Reading an antibody interface on barstar

The binder covers a mostly helical surface of its target, a barstar (barnase inhibitor) from Pseudomonadota. Acidic side chains lie around a nonpolar patch, with a few basic residues and a short loop nearby. The binder is an antibody Fv, made of a heavy and a light variable domain. All structures and outcomes here are computed predictions, and none is a measurement.

Target sequence: MSATEAVVVMDGTRLVGHDKFHDSFAETFGFPDFYGRNMDAWIDCMSCLDDPDAGMSKLTIEPGKALTVRINNYLHFKDAAPQQWVDLMECAAFVNWRRTEKGRGAVLALAFYD

Starting design: VH: QVQLQESGAGLVKPSETLSLTCGVAGGSSRLYYLSWIRQPPGKGLEWIGEIDSSGITYYNPSLKSRVTISVDTSKSQFSLKLSSVTAADTAVYYCARKDILSPQYGAFAYWGQGTLVTVSS VL: DIQMTQSPSILSASVGDRVTITCRASQSSVFEVAWYQQKPGKAPTLVIYDTTKLQSGVPSRFSGTESGTEFTLTISSLQPDDFATYYCQQSFLPPITFGQGTKLEIK

Backbone model:
């Protein structure tokens, strides 16, 4: 039996701009209809990836595991939306910090592919 | 470390537009919300809306048709315009700030002192 | 809209009493609340964030807890400075909403 890493692939060209960013994540993860479409809501949803009963994401992982979000074409995203790029990195780190503060394991990693 | 201060006319005639400005000083966070919150005399707090650090606005649906929030980053100010006011819009108006990437995420750690706006004929 | 139903509306208590104020969220999706203290003529000030965390400068007699959709602010031994109006707040989903407030009065 082989170990399988949980990986989600996203296209960095589809993350440029507020609406595209939130649409792409909401579609990919299946955020609830009441998703607030801001980084505060993003942090809340991504913090619950290992908790399917929270109803914050249809895409979930096993409790105690982490999900890798792989961003293809990351240079396009970084160059076209440098503020969004930094915000993504900092918010992902904040998700893990918030969980660690509550005695839970990290849930999220980012990988950048060109 | 963040300081907020409301300014604007304290008296507005019915049917006219209420206009307020909030000066914002300090703060190192890049991800934040600047909000307008009001409190009618003797009543509770009502969130009017907010503008995030990217310039995107979010409005209370009960007020959405009458509200405009905007920011002037060159002046470190953001503003509220509320059109077609009535006596029901008489309240103390606060500006407030919440930072996303802080221990107080989701909470308004910074408030202005508030300014009373009276709508009177 | 998420409603935050706060009780009681008015609470009369004496210095030294243990008091509790309750706020119930209309949806179980609310994970975290903040609590504010407001004195007459002043802006609200943050007391509790993230349901249980004390804001800097707030006395340790204040605490916050949760159970399901209920969130509680407790003052373990009431002091004269604590007589004020208290509000809970959620920011999970716009519009951001506050409880109706609890006026804590001297008995």
């Amino acid at each position: 039996m082989s170990a399988t890493e949980a990986v989600v692939v996203m296209d960095g060209t589809r993350l440029v701009g507020h609406d595209k960013f939130h649409d792409s994540f909401a579609e990919t993860f299946g955020f609830p209809d009441f998703y607030g479409r801001n980084m505060d809501a993003w942090i809340d949803c991504m913090s619950c990836l290992d908790d399917p009963d929270a109803g914050m994401s249809k895409l979930t992982i096993e409790p105690g595991k982490a999900l890798t979000v792989r961003i293809n074409n990351y240079l396009h995203f970084k160059d076209a939306a440098p503020q969004q790029w930094v915000d993504l990195m900092e918010c992902a780190a904040f998700v893990n910090w918030r969980r660690t503060e509550k005695g839970r394991g990290a849930v999220l990693a980012l990988a950048f592919y060109d | 470390q963040v300081q907020l201060q409301e300014s604007g006319a304290g008296l507005v005639k019915p049917s006219e537009t209420l206009s307020l400005t909030c000066g914002v000083a300090g703060g190192s966070s890049r991800l934040y919300y600047l909000s307008w919150i009001r409190q009618p005399p003797g009543k509770g707090l009502e969130w009017i809306g907010e503008i995030d650090s990217s310039g995107i606005t979010y409005y209370n649906p009960s007020l959405k048709s009458r509200v405009t929030i905007s920011v002037d980053t060159s002046k470190s100010q953001f503003s509220l315009k509320l059109s077609s006011v009535t006596a029901a819009d008489t309240a103390v108006y606060y500006c407030a700030r919440k930072d996303i990437l802080s221990p107080q995420y989701g909470a308004f750690a910074y408030w202005g002192q508030g300014t009373l706006v009276t709508v009177s004929s | 809209d998420i409603q935050m139903t706060q009780s009681p509306s008015i609470l009369s208590a004496s210095v030294g009493d243990r008091v509790t104020i309750t706020c119930r969220a209309s949806q179980s999706s609310v994970f975290e609340v903040a609590w504010y203290q407001q004195k007459p003529g002043k802006a609200p000030t943050l007391v509790i964030y993230d349901t249980t965390k004390l804001q800097s400068g707030v006395p340790s007699r204040f605490s916050g807890t949760e159970s399901g959709t209920e969130f509680t602010l407790t003052i373990s031994s009431l002091q004269p400075d604590d007589f004020a109006t208290y509000y809970c707040q959620q920011s999970f989903l716009p519009p951001i909403t506050f409880g109706q407030g609890t006026k804590l009065e001297i008995k």

Numbering runs sequentially along each chain, without an antibody scheme. Binder residues are marked heavy or light, and unmarked residues belong to the target. Each mutant is compared with the working design, the best so far, which at first is the starting design.

What happens on swapping heavy leucine 31 to phenylalanine? This CDR-H1 leucine rests against the target's Asp87.

Prediction: Predicted affinity decreases sharply, and the leucine stays. The mutant has no reliable modelled position on the target. A larger, rigid ring may not fit where the leucine does.

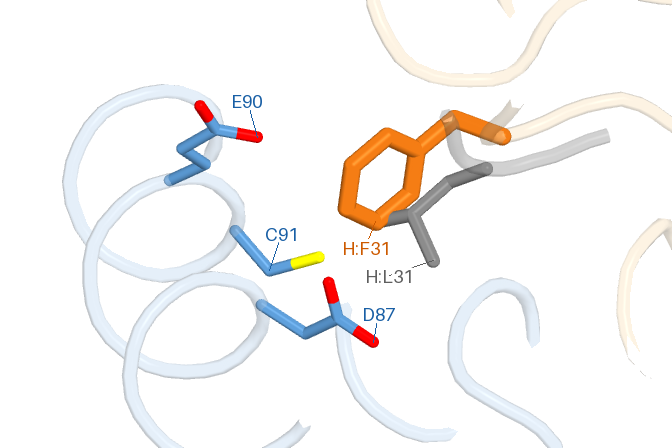
Heavy leucine 31 to phenylalanine near Asp87, Glu90 and Cys91, with the old side chain gray, the new one orange and target residues blue. Here and below, any dashes link polar atoms that lie close in one sampled model; the discussion ignores those that don't recur across predictions.

What follows from changing heavy arginine 30 to threonine? Also in CDR-H1, the arginine lies against Gln83 and forms salt bridges with Asp87 and Glu90.

Prediction: Predicted binding is weaker, so the swap is dropped. The new contacts are uncertain, but a short, neutral threonine cannot make salt bridges, which probably accounts for the loss.

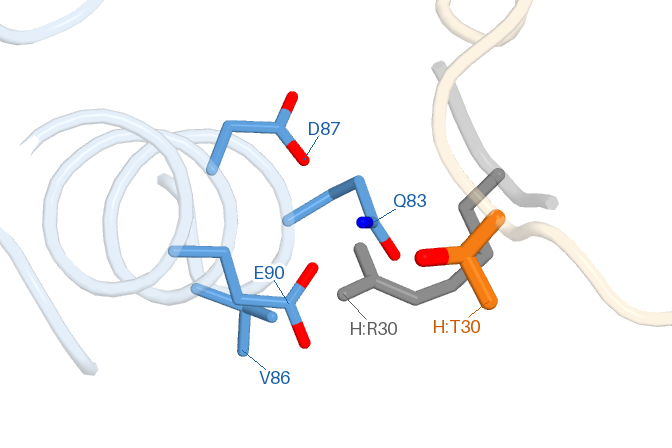
Heavy arginine 30 to threonine, with target Gln83, Val86, Asp87 and Glu90.

How does heavy tyrosine 105 to methionine fare? This CDR-H3 tyrosine contacts Phe94 and Arg98, and hydrogen bonds to the latter.

Prediction: Predicted affinity increases, and heavy Met105 joins the working design. The methionine takes different partners, Asp40 and Ile43. Its flexible, nonpolar chain may settle against Ile43 well enough to outweigh the lost hydrogen bond.

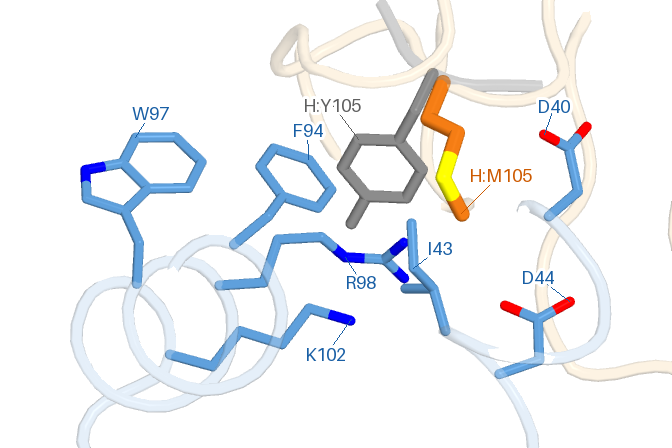
Heavy tyrosine 105 to methionine, with target Asp40, Ile43, Phe94 and Arg98.

What about heavy leucine 101 to glutamate? From CDR-H3, the leucine nestles against Glu90, Cys91 and Phe94.

Prediction: The predicted effect is strongly negative, and the leucine is kept. No dependable arrangement of the complex emerges. A carboxylate is likely a poor match for a largely nonpolar site bordered by the acidic Glu90.

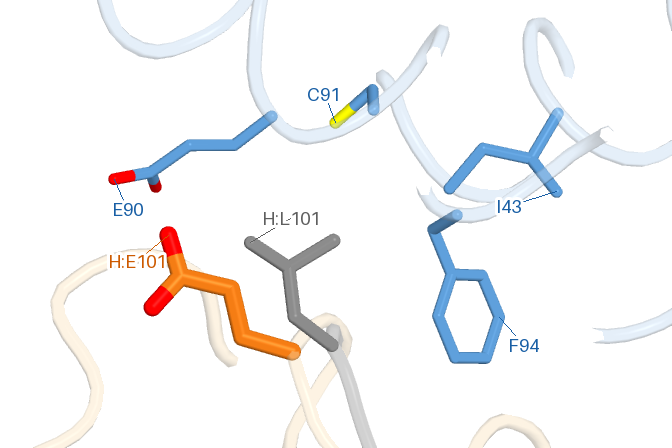
Heavy leucine 101 to glutamate, with target Ile43, Glu90, Cys91 and Phe94.

What comes of swapping heavy serine 102 to glycine? This CDR-H3 serine only brushes Phe94.

Prediction: Predicted affinity is far lower, so the serine remains. The mutant cannot be placed with confidence, and the serine's faint contact does not explain the loss. Glycine may make the loop too flexible to hold its shape.

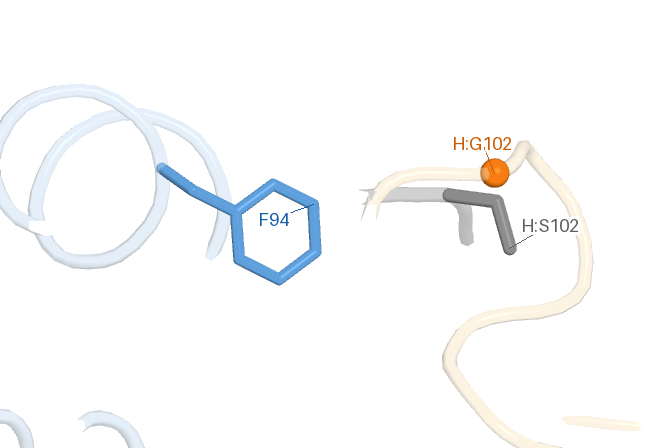
Heavy serine 102 to glycine, beside target Phe94.

What does light leucine 93 to phenylalanine do? The leucine, in CDR-L3, leans on the target's Phe34.

Prediction: Predicted affinity is about the same, and the swap is not carried forward. The ring keeps the Phe34 contact and adds Met56. Extra nonpolar contact here apparently brings little net benefit.

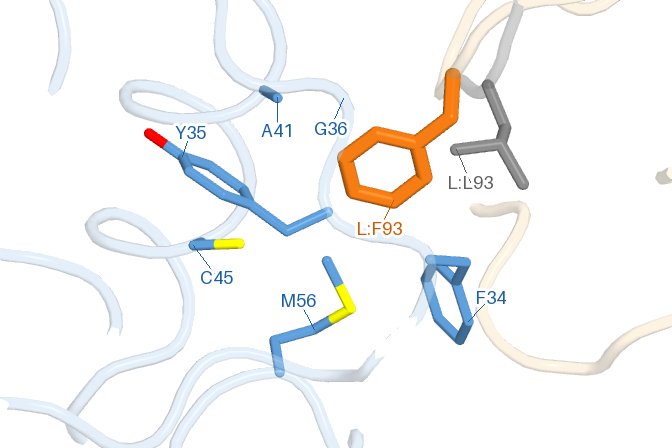
Light leucine 93 to phenylalanine, with target residues including Phe34 and Met56.

What happens with heavy leucine 101 to valine? The leucine's partners are again Glu90, Cys91 and Phe94.

Prediction: Predicted binding is much weaker, and the working design stands. The modelled complex is too uncertain to give contacts. Valine is nonpolar too, but it is shorter and branches closer to the backbone, which suggests that reach and shape matter at this site.

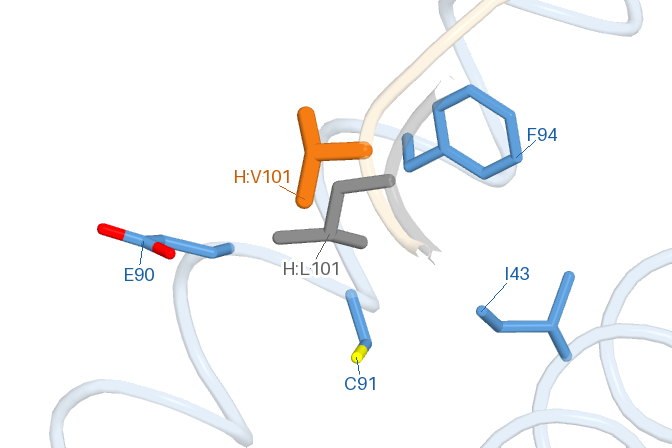
Heavy leucine 101 to valine, with target Ile43, Glu90, Cys91 and Phe94.

How does light phenylalanine 31 to arginine fare? This CDR-L1 ring grazes Asp44.

Prediction: The predicted effect is roughly neutral, so the phenylalanine stays. The arginine merely skims Ala54 and forms no salt bridge. Neither side chain engages the target much, which probably explains the tolerance.

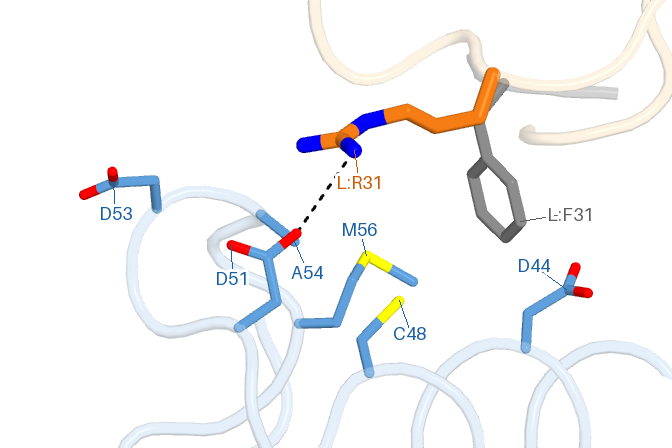
Light phenylalanine 31 to arginine, with target Asp44, Asp51, Asp53 and Ala54.

What follows from heavy arginine 30 to aspartate? In the working design, the arginine touches Val86 and pairs with Asp87 and Glu90.

Prediction: Predicted affinity decreases, and the swap is set aside. The salt bridges disappear, the aspartate puts a negative charge near Glu90, and heavy Met105 loses its contact with Asp40. Attraction has likely given way to repulsion.

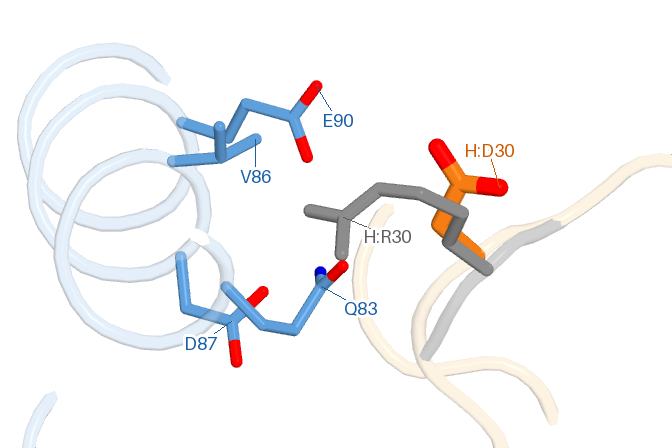
Heavy arginine 30 to aspartate, with target Val86, Asp87 and Glu90.

What about heavy tyrosine 33 to phenylalanine? In the working design, this CDR-H1 tyrosine sits against Asp40.

Prediction: There is little change in predicted binding, and the tyrosine is retained. Phenylalanine contacts both Asn38 and Asp40, while heavy Arg30 loses touch with Val86. The hydroxyl seems to contribute little in this setting.

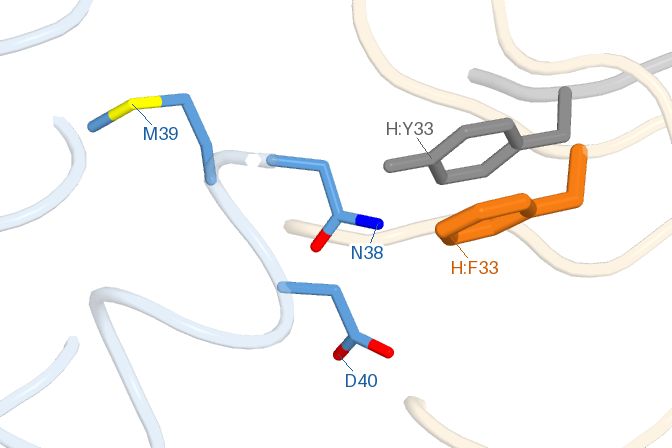
Heavy tyrosine 33 to phenylalanine, with target Asn38, Met39 and Asp40.

What does heavy arginine 30 to lysine do? The arginine meets Val86 and bridges to Asp87 and Glu90.

Prediction: Predicted affinity is lower, so the arginine stays. Lysine keeps the positive charge but makes no consistent contact with the target. Arginine's broad guanidinium group is probably better shaped to engage two carboxylates at once.

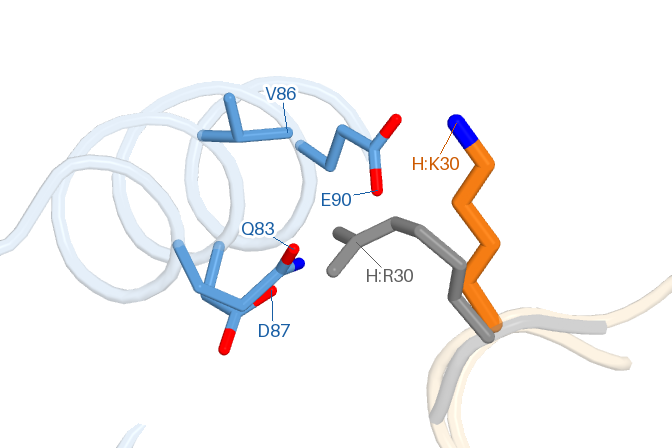
Heavy arginine 30 to lysine, with target Val86, Asp87 and Glu90.

What comes of heavy isoleucine 100 to phenylalanine? This CDR-H3 residue makes glancing contact with Met39, Asp40, Ile43 and Phe94.

Prediction: A large decrease in predicted affinity rules the swap out. The mutant has no trustworthy modelled fit. With several target residues already close by, there may be no room for an aromatic ring.

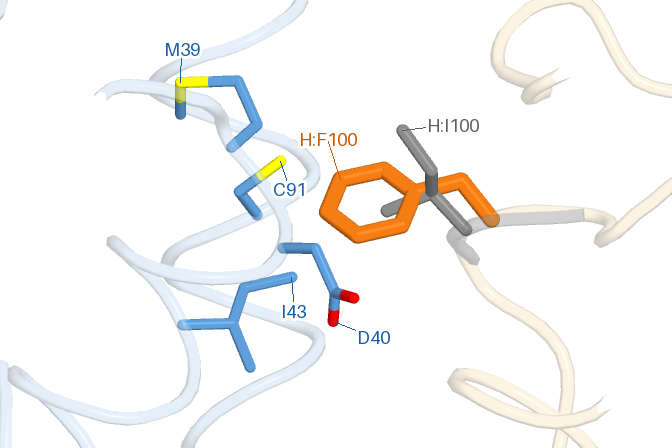
Heavy isoleucine 100 to phenylalanine, with target Met39, Asp40, Ile43 and Cys91.

How does heavy proline 103 to glutamate fare? The proline, in CDR-H3, just reaches Trp97.

Prediction: Predicted affinity is essentially unchanged, and the proline is kept. Glutamate lies more fully against Trp97, with no evident gain. The loop does not appear to depend on proline's rigidity here.

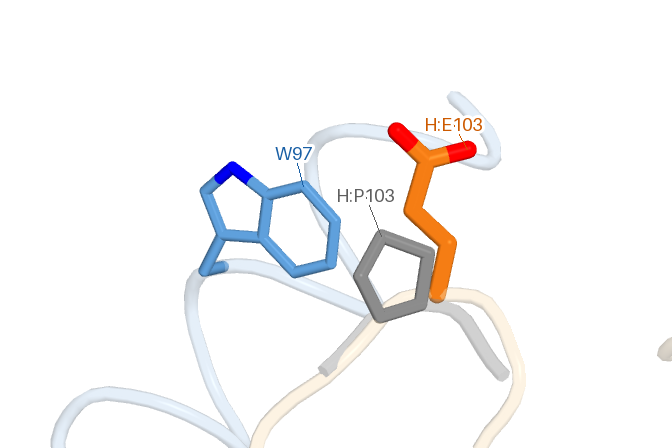
Heavy proline 103 to glutamate, beside target Trp97.

What happens on swapping heavy leucine 101 to aspartate? The leucine covers Glu90, Cys91 and Phe94.

Prediction: Predicted binding is far weaker, and the leucine remains. No new contacts can be assigned reliably. Aspartate is short like valine and charged like glutamate, so it plausibly shares the drawbacks of both.

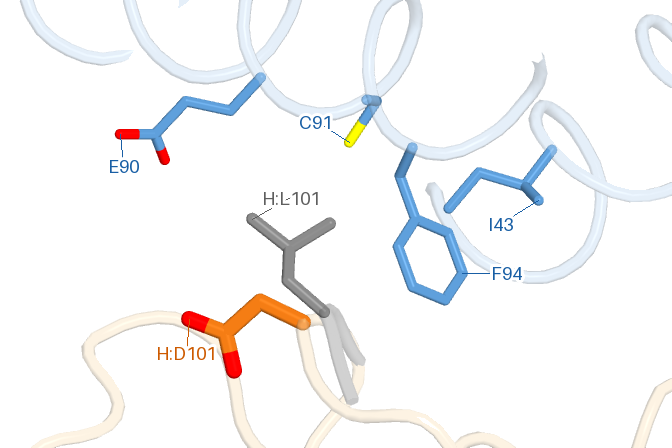
Heavy leucine 101 to aspartate, overlaid on the working design's pose, with target Ile43, Glu90, Cys91 and Phe94.

What follows from heavy serine 102 to arginine? The serine has only its slight contact with Phe94.

Prediction: The predicted effect is negative and large, so the swap is discarded. The binder's placement is uncertain, and the contacts again offer no explanation. Since glycine also fares poorly, the loop may need a residue that is small without being too flexible.

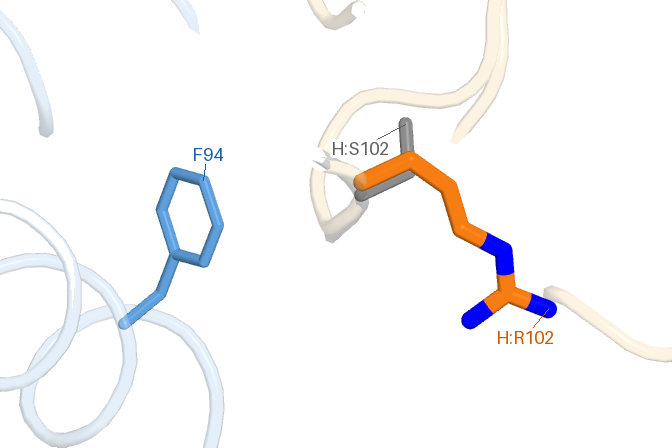
Heavy serine 102 to arginine, beside target Phe94.

What does heavy methionine 105 to arginine do? The methionine rests against Asp40 and Ile43.

Prediction: Predicted affinity is much higher, and heavy Arg105 enters the working design. It forms salt bridges with Asp40 and Asp44, hydrogen bonds to the Asp40 backbone, and lies along Ile43 and Phe94. Heavy Tyr33 gains hydrogen bonds to Asn38 and Asp40, and heavy Tyr58 trades its packing against Asn38 for a hydrogen bond.

Arginine likely suits this site because its long stem keeps nonpolar contact, as tyrosine and methionine do, while its charged tip pairs with the acids. These gains apparently outweigh the nearby positive charge of Arg98 and the loss of light Phe92's contacts with Phe34 and Met56.

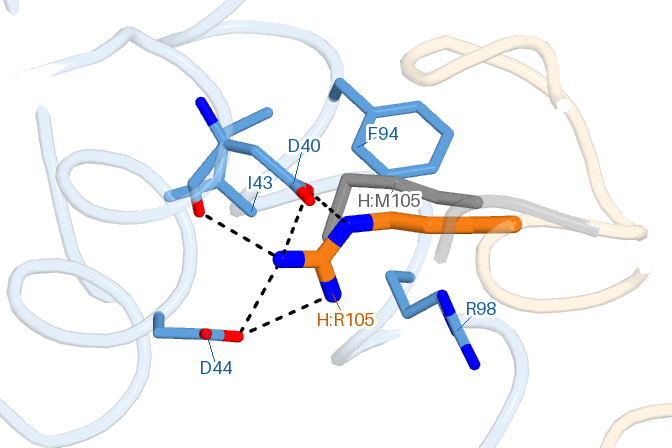
Heavy methionine 105 to arginine, with target Asp40, Ile43, Asp44, Phe94 and Arg98.

This last mutant is the best design overall. It differs from the start by one swap, heavy tyrosine 105 to arginine, reached by way of methionine. Its predicted binding is far stronger than the starting design's, although confidence in the modelled interface is moderate.

Final design: VH: QVQLQESGAGLVKPSETLSLTCGVAGGSSRLYYLSWIRQPPGKGLEWIGEIDSSGITYYNPSLKSRVTISVDTSKSQFSLKLSSVTAADTAVYYCARKDILSPQRGAFAYWGQGTLVTVSS VL: DIQMTQSPSILSASVGDRVTITCRASQSSVFEVAWYQQKPGKAPTLVIYDTTKLQSGVPSRFSGTESGTEFTLTISSLQPDDFATYYCQQSFLPPITFGQGTKLEIK

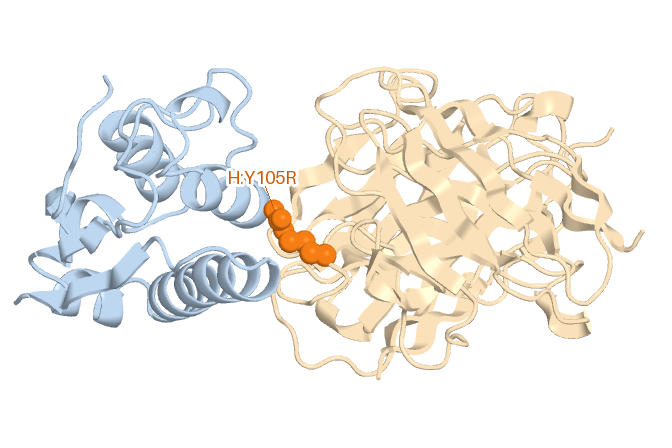
The whole final complex, with the target pale blue, the binder pale orange and heavy Arg105 as orange spheres.

Against this target, the predictions favor heavy-chain arginines at two acidic sites, with close nonpolar packing alongside. Heavy position 105 does best with arginine reaching Asp40 and Asp44. Heavy position 30 does best with arginine spanning Asp87 and Glu90, where even lysine falls short. Heavy position 101 favors leucine against Cys91 and Phe94. In the final model, heavy Tyr33 and heavy Tyr58 add hydrogen bonds around Asn38, while light Glu32, light Asp50 and light Lys53 form salt bridges along the stretch from Arg98 to Lys102, though no mutant tests those bridges.

The predictions argue against acidic or shorter side chains at heavy 30 and 101, phenylalanine at heavy 31 and 100, and glycine or arginine in place of heavy Ser102. The swaps tried at light 31 and 93 and heavy 33 and 103 make little predicted difference. Faint contact alone does not make a position safe to change, especially within CDR-H3.